A protein surface that mixes acidic and greasy side chains poses a chemical problem: covering the greasy ones is favorable, but stripping water from the charges beside them has a cost. Such a site, mostly helical, lies on the bacterial folate-pathway enzyme 7,8-dihydroneopterin aldolase. The binder is a 116-residue nanobody.

Target sequence: MADDIIRIRNMRFYAYHGLFPEENTLGQQFEVDVEILGAFEGWAEHGENPDFTKVEGAVNYPEVYDLVNGIVTGERFGLVESLADRLITSIQDTFGVNRLIVRVRKPNPPVPAQFDGIEVEVSRGLD

Starting nanobody: QVQLVESGGGLVQPRGSLRLSCAASGFTDGILRMSWYRQAPGKEREMVSTIYINAGVTNYSDSVKGRFTISRDNAKNTVYLHMNSLKPEDTAVYYCNARRKRDEPWGQGTQVTVSS

Backbone model:
Amino acid sequence: MADDIIRIRNMRFYAYHGLFPEENTLGQQFEVDVEILGAFEGWAEHGENPDFTKVEGAVNYPEVYDLVNGIVTGERFGLVESLADRLITSIQDTFGVNRLIVRVRKPNPPVPAQFDGIEVEVSRGLD
Amino acid sequence: QVQLVESGGGLVQPRGSLRLSCAASGFTDGILRMSWYRQAPGKEREMVSTIYINAGVTNYSDSVKGRFTISRDNAKNTVYLHMNSLKPEDTAVYYCNARRKRDEPWGQGTQVTVSS
């Protein structure tokens, strides 16, 4: 049985994560996806004006963005894997969600390589 | 059943500093985040700063970045707003707000006035 998913797609930030001195001083673009698995069957019954706080499993997308922004732009990590781990743990703990995926990308890292950047994907509660 | 009580407001000169406190009491379990909002006369209430309790993540509106700092005393369920380099434009009633799973209580507000 497939799970239903809400995706917050391609949140973009300018930040200073990385092991290279250029990354720490000049910064670069980072991209983040968040996917939260759930089950939305029957949610049409909530109608036009639900009390959002009483819809079990509902996620406040602006708060997820706010949390992600605070971490990506306000903290620093050497490894993208560490940033991804910090993000997924914080989202899980803050919003009480148990099944989620976080992806973090450096689309243009400062290396002489011809690729579309690098991406780290971490997940919780899948399988 | 959570009560939020702000304190620390007052009259201050430009470029001065002030520390606001927001104490949460009652059934304080499950607070996801605490925020400071402000409302100047004739203006809409606006977010100033937010702290996410479990993660310790802080955010600020552009108008206060670099001048205001939100912090928290976990043992006392109290958040602070440290306001530096105050400007007349910061004059407002400052409100504390908490978001819980089932409600979003507000404090009564504390007046901050920046004038020479």
């Amino acid at each position: 049985m497939a799970d239903d998913i809400i995706r917050i797609r391609n949140m973009r930030f300018y930040a200073y994560h990385g092991l290279f001195p250029e990354e720490n001083t000049l910064g670069q673009q980072f991209e983040v996806d968040v996917e939260i698995l759930g089950a939305f069957e029957g949610w049409a019954e909530h109608g036009e004006n639900p009390d959002f706080t009483k819809v079990e499993g509902a996620v406040n997308y602006p708060e997820v963005y706010d949390l992600v922004n605070g971490i990506v732009t306000g903290e620093r990590f050497g490894l993208v894997e560490s940033l991804a781990d910090r993000l997924i743990t914080s989202i899980q703990d803050t919003f009480g969600v148990n099944r989620l995926i976080v992806r973090v990308r450096k689309p243009n890292p400062p290396v002489p390589a011809q690729f579309d950047g690098i991406e780290v994907e971490v997940s919780r509660g899948l399988d | 059943q959570v009560q939020l009580v702000e304190s620390g407001g007052g009259l201050v000169q430009p470029r001065g500093s002030l520390r606001l406190s927001c104490a949460a009491s009652g059934f304080t379990d499950g607070i996801l985040r605490m925020s400071w909002y402000r409302q100047a006369p004739g203006k809409e209430r606006e977010m100033v700063s937010t702290i996410y309790i479990n993660a310790g993540v802080t955010n600020y509106s552009d108008s206060v970045k670099g001048r205001f700092t939100i912090s928290r005393d976990n043992a006392k369920n109290t958040v602070y707003l440290h306001m530096n380099s105050l400007k007349p434009e910061d004059t407002a009633v400052y409100y504390c707000n908490a978001r819980r799973k089932r409600d979003e209580p507000w404090g009564q507000g504390t007046q901050v006035t920046v004038s020479s």

Every structure and every change in binding here is a computed prediction, unconfirmed by measurement. Numbering runs sequentially along each chain and follows no antibody scheme.

At the start, the binder's R33 (CDR1) and R99 (CDR3) form salt bridges with target E63. In CDR2, Y52 and N59 hydrogen-bond to target D66, V57 rests on target L67, G70 and I71, and N54 and A55 bond to target D93 and R86. CDR3's R102 bonds through its backbone to target T53. Substitutions are always in the binder, and each mutant is made from and compared with the best design so far.

Is R33K/A55L predicted to enhance affinity, reduce it or leave it alone? To reduce it. R33 had paired with target E63 and the backbone of A55 with target R86, but the mutant cannot be placed reliably. Lysine keeps the charge with less reach, and leucine may crowd the helix, so either could be responsible.

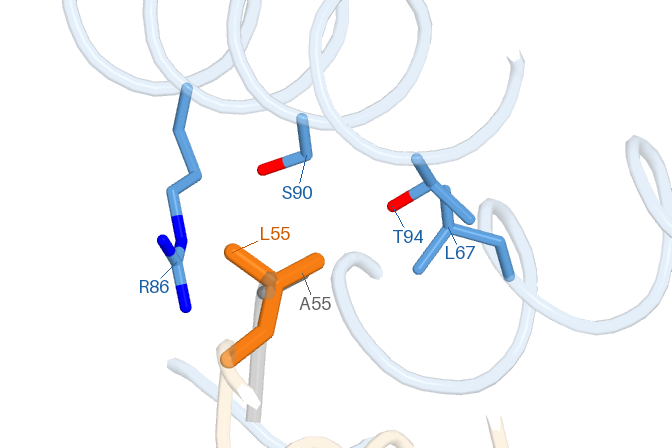
A55L is shown near target L67, R86, S90 and T94, with the old side chain gray, the new one orange and target residues blue, as in all the close-ups. Here and below, any dashes link polar atoms that lie close in one sampled model; only those that persist from model to model count as bonds in the text.

Would K101L/R102L leave predicted binding unaffected? Yes, essentially, and the starting design stays. In CDR3, K101 only grazed target T53, and L101 makes no lasting contact. L102 gives up the backbone bond to T53 and merely brushes it and target F52. Binder R99 loses its salt bridge to target E63 while Y52 gains a hydrogen bond there, so gains and losses may offset each other.

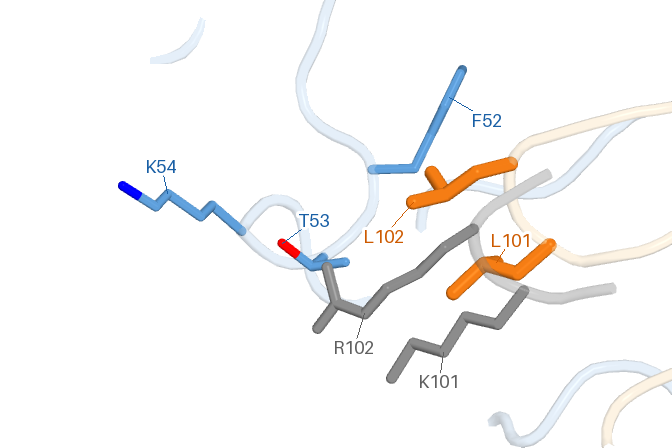
K101L and R102L appear with target F52, T53 and K54.

Does predicted binding rise after N54H/A55S? No, it falls steeply. These CDR2 neighbors had bonded to the backbone of target D93 and to target R86, and the mutant has no dependable pose. A bulky ring beside a new hydroxyl may fit this turn poorly, though their effects cannot be separated.

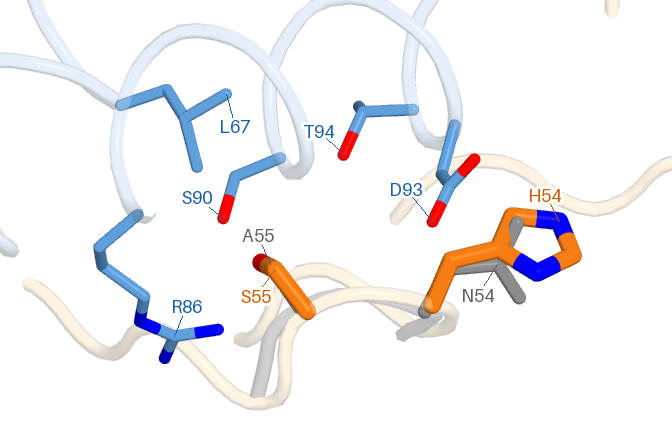
N54H and A55S are drawn with target L67, R86, S90, D93 and T94.

Is the R33H/R99E mutant expected to bind more tightly than the best design so far? No, far more weakly. Both arginines that paired with target E63 are gone, and no convincing complex emerges. Histidine is mostly neutral and glutamate is negative, so attraction to E63 plausibly turns into repulsion.

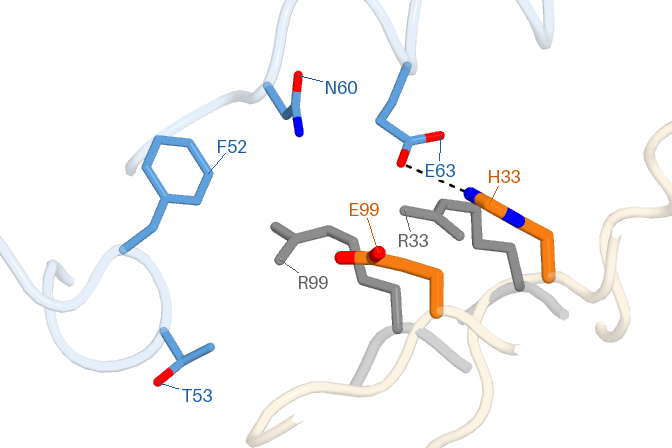
R33H and R99E are shown with target F52, T53, N60 and E63.

Is modelled binding enhanced by T50I? No, it is diminished. T50, in CDR2, makes only glancing contact with target D66, yet with isoleucine the binder's placement becomes uncertain. So light a contact explains little, although a larger, nonpolar group may be unwelcome beside a carboxylate.

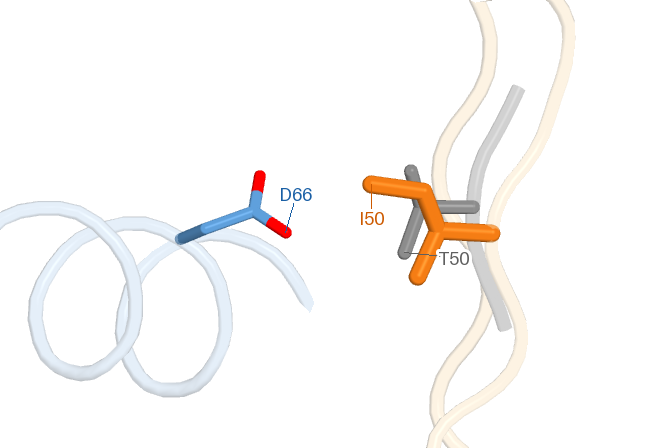
T50I is shown beside target D66.

Suppose N59R were present: would the nanobody be a poorer binder? No, it is predicted to be a better one. N59 hydrogen-bonded to the side chain and backbone of target D66. Arginine instead forms a salt bridge with D66 and lies along target N69 and G70, so complementary charge and longer reach probably both help. Binder R102 also gains a backbone bond to target K54. This mutant becomes the best design so far.

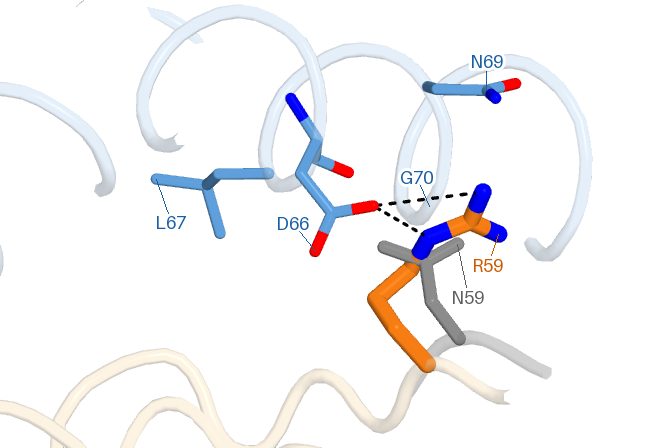
N59R is drawn with target D66, L67, N69 and G70.

How should R33A/A55H be classed: enhancing, reducing or neutral? As strongly reducing predicted affinity. Alanine cannot replace R33's packing and salt bridge with target E63, and histidine puts a ring where little A55 approached target R86. The model finds no trustworthy pose, leaving lost charge and crowding as possible causes.

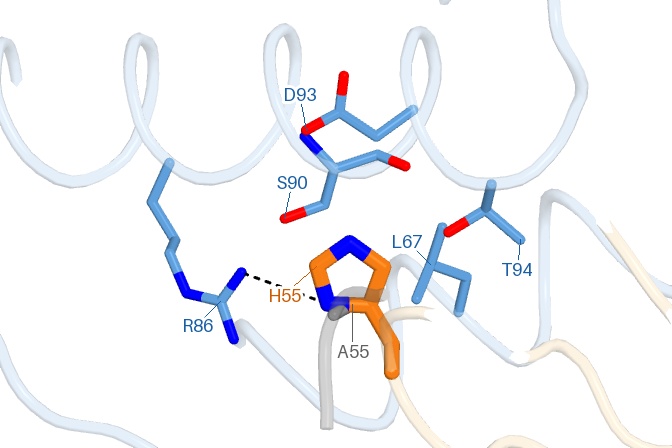
A55H appears with target L67, R86, S90, D93 and T94.

Is it true that R33H/A55V would make no difference? No, binding is expected to drop. V55 keeps the backbone bond to target R86 and packs against target S90, but H33 scarcely reaches target E63. Binder N54 and R102 also lose their hydrogen bonds to the target. Valine evidently can be accommodated, which suggests, without proving it, that the missing salt bridge is the greater problem.

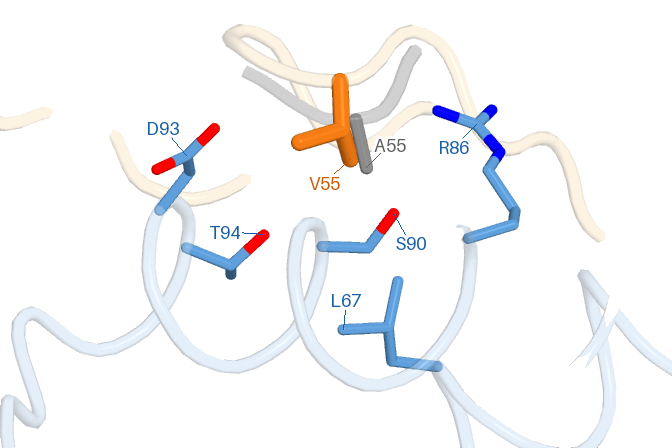
A55V is set against target L67, R86, S90, D93 and T94.

Does binding go up after R59T/R102N? Yes, it rises in the prediction, and both substitutions are kept. T59 trades the salt bridge for a hydrogen bond and still packs on target D66. N102 retains the backbone bonds to target T53 and K54, which need no arginine side chain. Meanwhile binder N54 loses its bond to target D93, and binder E104 nears the like charge of target E63. These contacts do not explain the gain.

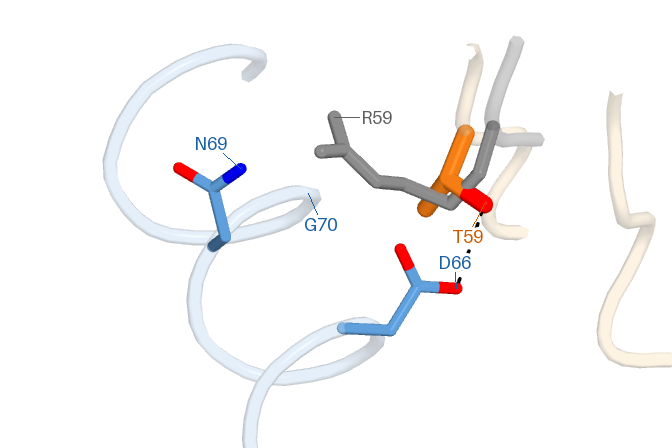
R59T is shown with target D66, N69 and G70.

Would Y52L/R99H bind more tightly than the best design so far? No, its computed binding is much weaker. Binder Y52 had hydrogen-bonded to target D66 and packed against it, L67 and T94, while R99 now lay against target F52 and T53. The mutant's position is unresolved. Leucine lacks both ring and hydroxyl, and histidine is shorter than arginine, so both may cost contacts.

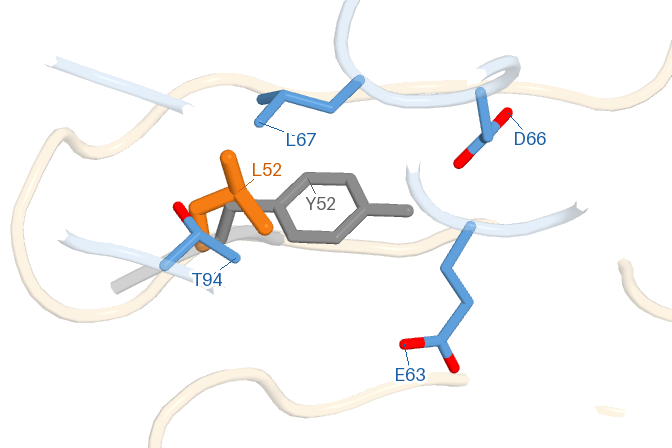
Y52L is shown with target E63, D66, L67 and T94, the mutant laid onto the earlier design's pose.

Does L32I/N54K enhance binding? Yes, according to the model, and the pair is carried forward. In CDR1, L32 only skimmed target T94, whereas I32 packs against target F95. Binder K54 packs on target D93, which N54 had been just brushing; its charge should suit an aspartate, although no salt bridge appears. Binder R99 regains its salt bridge with target E63, and E104 moves away from that acid. Any of these could contribute.

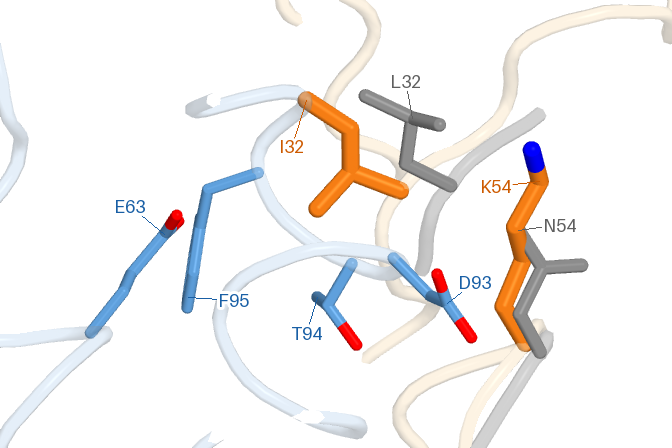
L32I and N54K appear with target E63, D93, T94 and F95.

With I32F/R33Q in place, would this be a poorer binder? Yes, it is predicted to be. F32 extends the packing from target F95 to T94, but Q33 offers target E63 only a neutral hydrogen bond, and binder A55 loses its packing on target S90. The extra aromatic contact apparently cannot make up for what is lost.

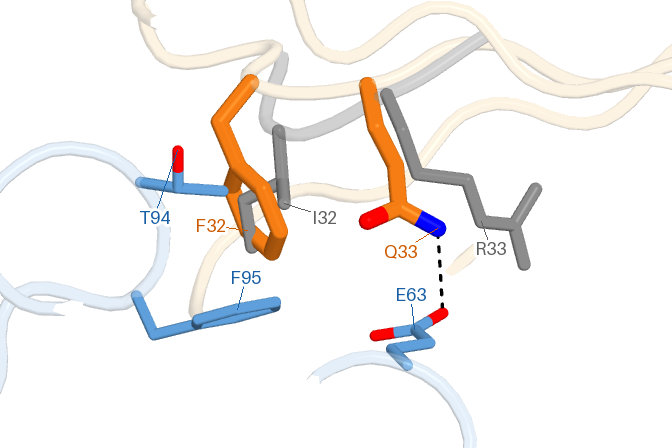
I32F and R33Q are drawn with target E63, T94 and F95.

Is R33I/Y52L affinity-enhancing, affinity-reducing or neutral? Heavily affinity-reducing, by prediction. The old side chains supplied a salt bridge to target E63, a hydrogen bond to target D66 and packing on L67. No reliable arrangement is found for the mutant, plausibly because two hydrocarbons leave both acids short of partners.

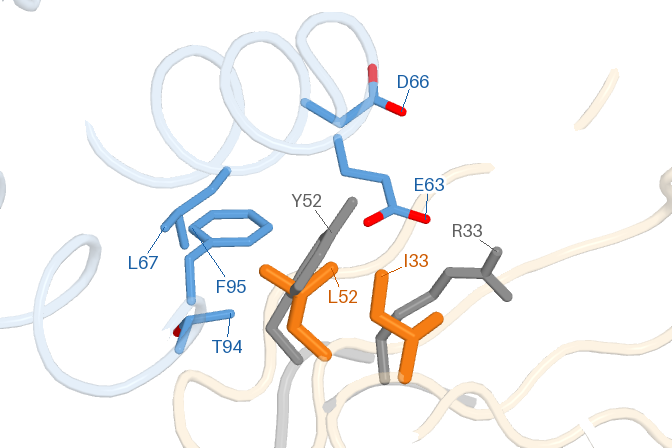
R33I and Y52L are shown with target E63, D66, L67, T94 and F95.

Would R99W leave binding as it is? No, modelled binding would drop sharply. Tryptophan still packs on target E63 and also reaches target N60, but the salt bridge disappears, as does binder N102's backbone bond to target K54. This lone substitution suggests that a large packing surface is no replacement for arginine's charge.

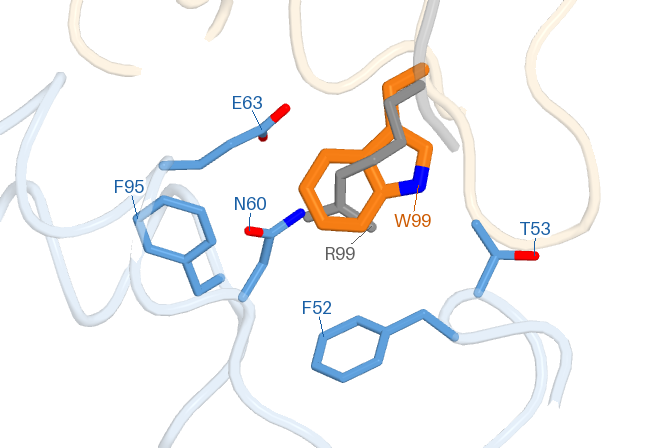
R99W appears with target F52, T53, N60, E63 and F95.

Does binding rise after K54N/T59N? No, it is computed to fall a long way. Both positions revert to their starting residues. Binder N54 only grazes target D93 and T94, and N59 hydrogen-bonds to target D66 without threonine's packing. Binder Y52, A55 and V57 lose packing on target L67, S90 and I71, respectively. Although R33 and Y52 gain contact with target E63, CDR2 seems less snugly seated.

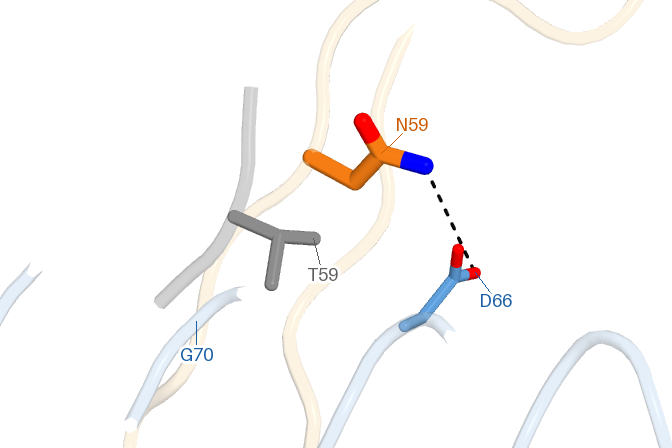
T59N is drawn with target D66 and G70.

Is K101Y/D103P a tighter binder than the best design so far? No, it is predicted to be weaker. The old residues made only faint contact around target T53; Y101 just brushes target F52, and P103 has no steady partner. Between them, binder N102 loses both backbone bonds to target T53 and K54. Proline's rigidity or tyrosine's bulk may reshape the loop.

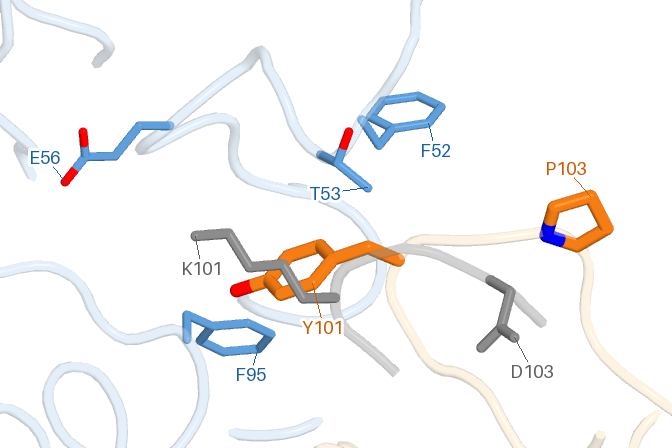
K101Y and D103P are shown with target F52, T53, E56 and F95.

Does R33T strengthen predicted binding? No, it greatly diminishes it. Short, neutral threonine hardly touches target E63, where arginine formed a salt bridge. Binder T59 and N102 also lose bonds to target D66 and K54, and A55 loses its packing on target S90. Since nothing else is substituted, R33 appears to steady the wider interface.

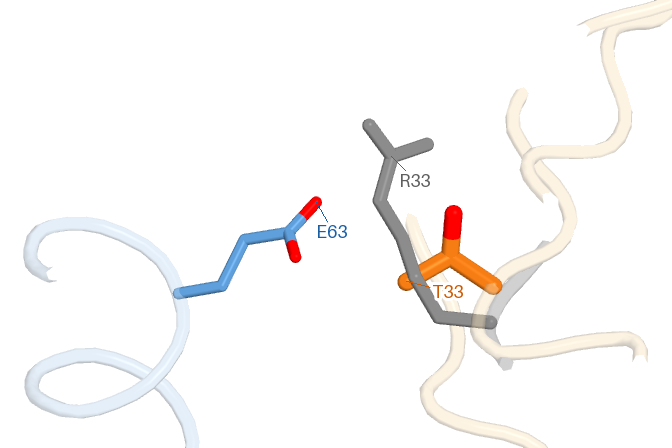
R33T is shown beside target E63.

Suppose the nanobody carried Y52N/N102S: would it bind more poorly? Yes, far more poorly in the prediction, and without a credible pose. Asparagine can hydrogen-bond but lacks the reach and broad ring that tyrosine brought to target D66 and L67. Serine could in principle keep N102's backbone bonds to target T53 and K54, so position 52 is the likelier cause, though this is not isolated.

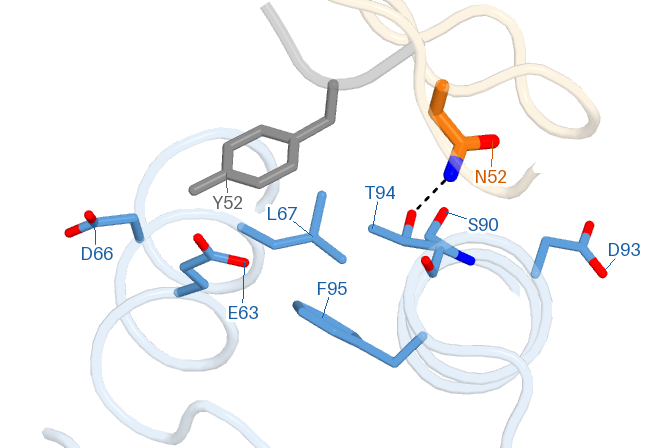
Y52N appears with target E63, D66, L67, S90, D93, T94 and F95.

The best design overall is the mutant that introduced L32I/N54K, which differs from the start by L32I/N54K/N59T/R102N. It is predicted to bind far better than the starting nanobody, with a confidently modelled interface.

Final sequence: QVQLVESGGGLVQPRGSLRLSCAASGFTDGIIRMSWYRQAPGKEREMVSTIYIKAGVTTYSDSVKGRFTISRDNAKNTVYLHMNSLKPEDTAVYYCNARRKNDEPWGQGTQVTVSS

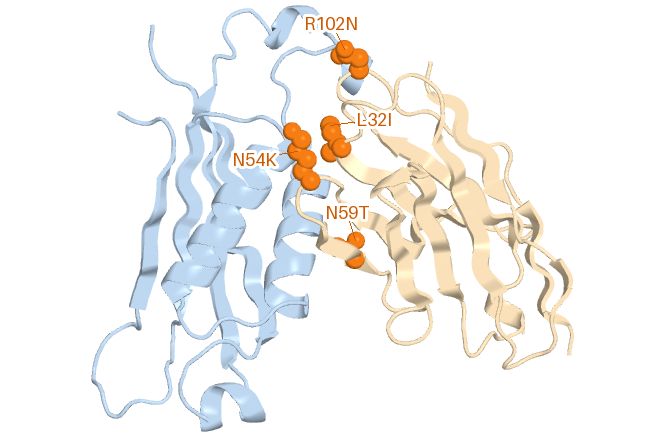
The whole final complex has the target in pale blue and the binder in pale orange, with side chains that differ from the start as orange spheres.

What, then, does this target want? The predictions favor arginines at binder positions 33 and 99, both paired with target E63. They favor tyrosine at 52, bonding to target D66 while covering L67, and a second partner for D66 at 59, where arginine outdoes asparagine and threonine serves in the best design. Around this core they favor close packing: I32 on target F95, binder K54 on target D93, a small A55 by target R86 and S90, and V57 on target L67, G70 and I71. Position 102 contributes through its backbone, and asparagine suffices.

The predictions disfavor replacing either arginine, even to gain packing, and putting isoleucine at 50. Replacing Y52, enlarging A55 and introducing K101Y/D103P also look best avoided, with the caution that all of these substitutions were tried only in pairs.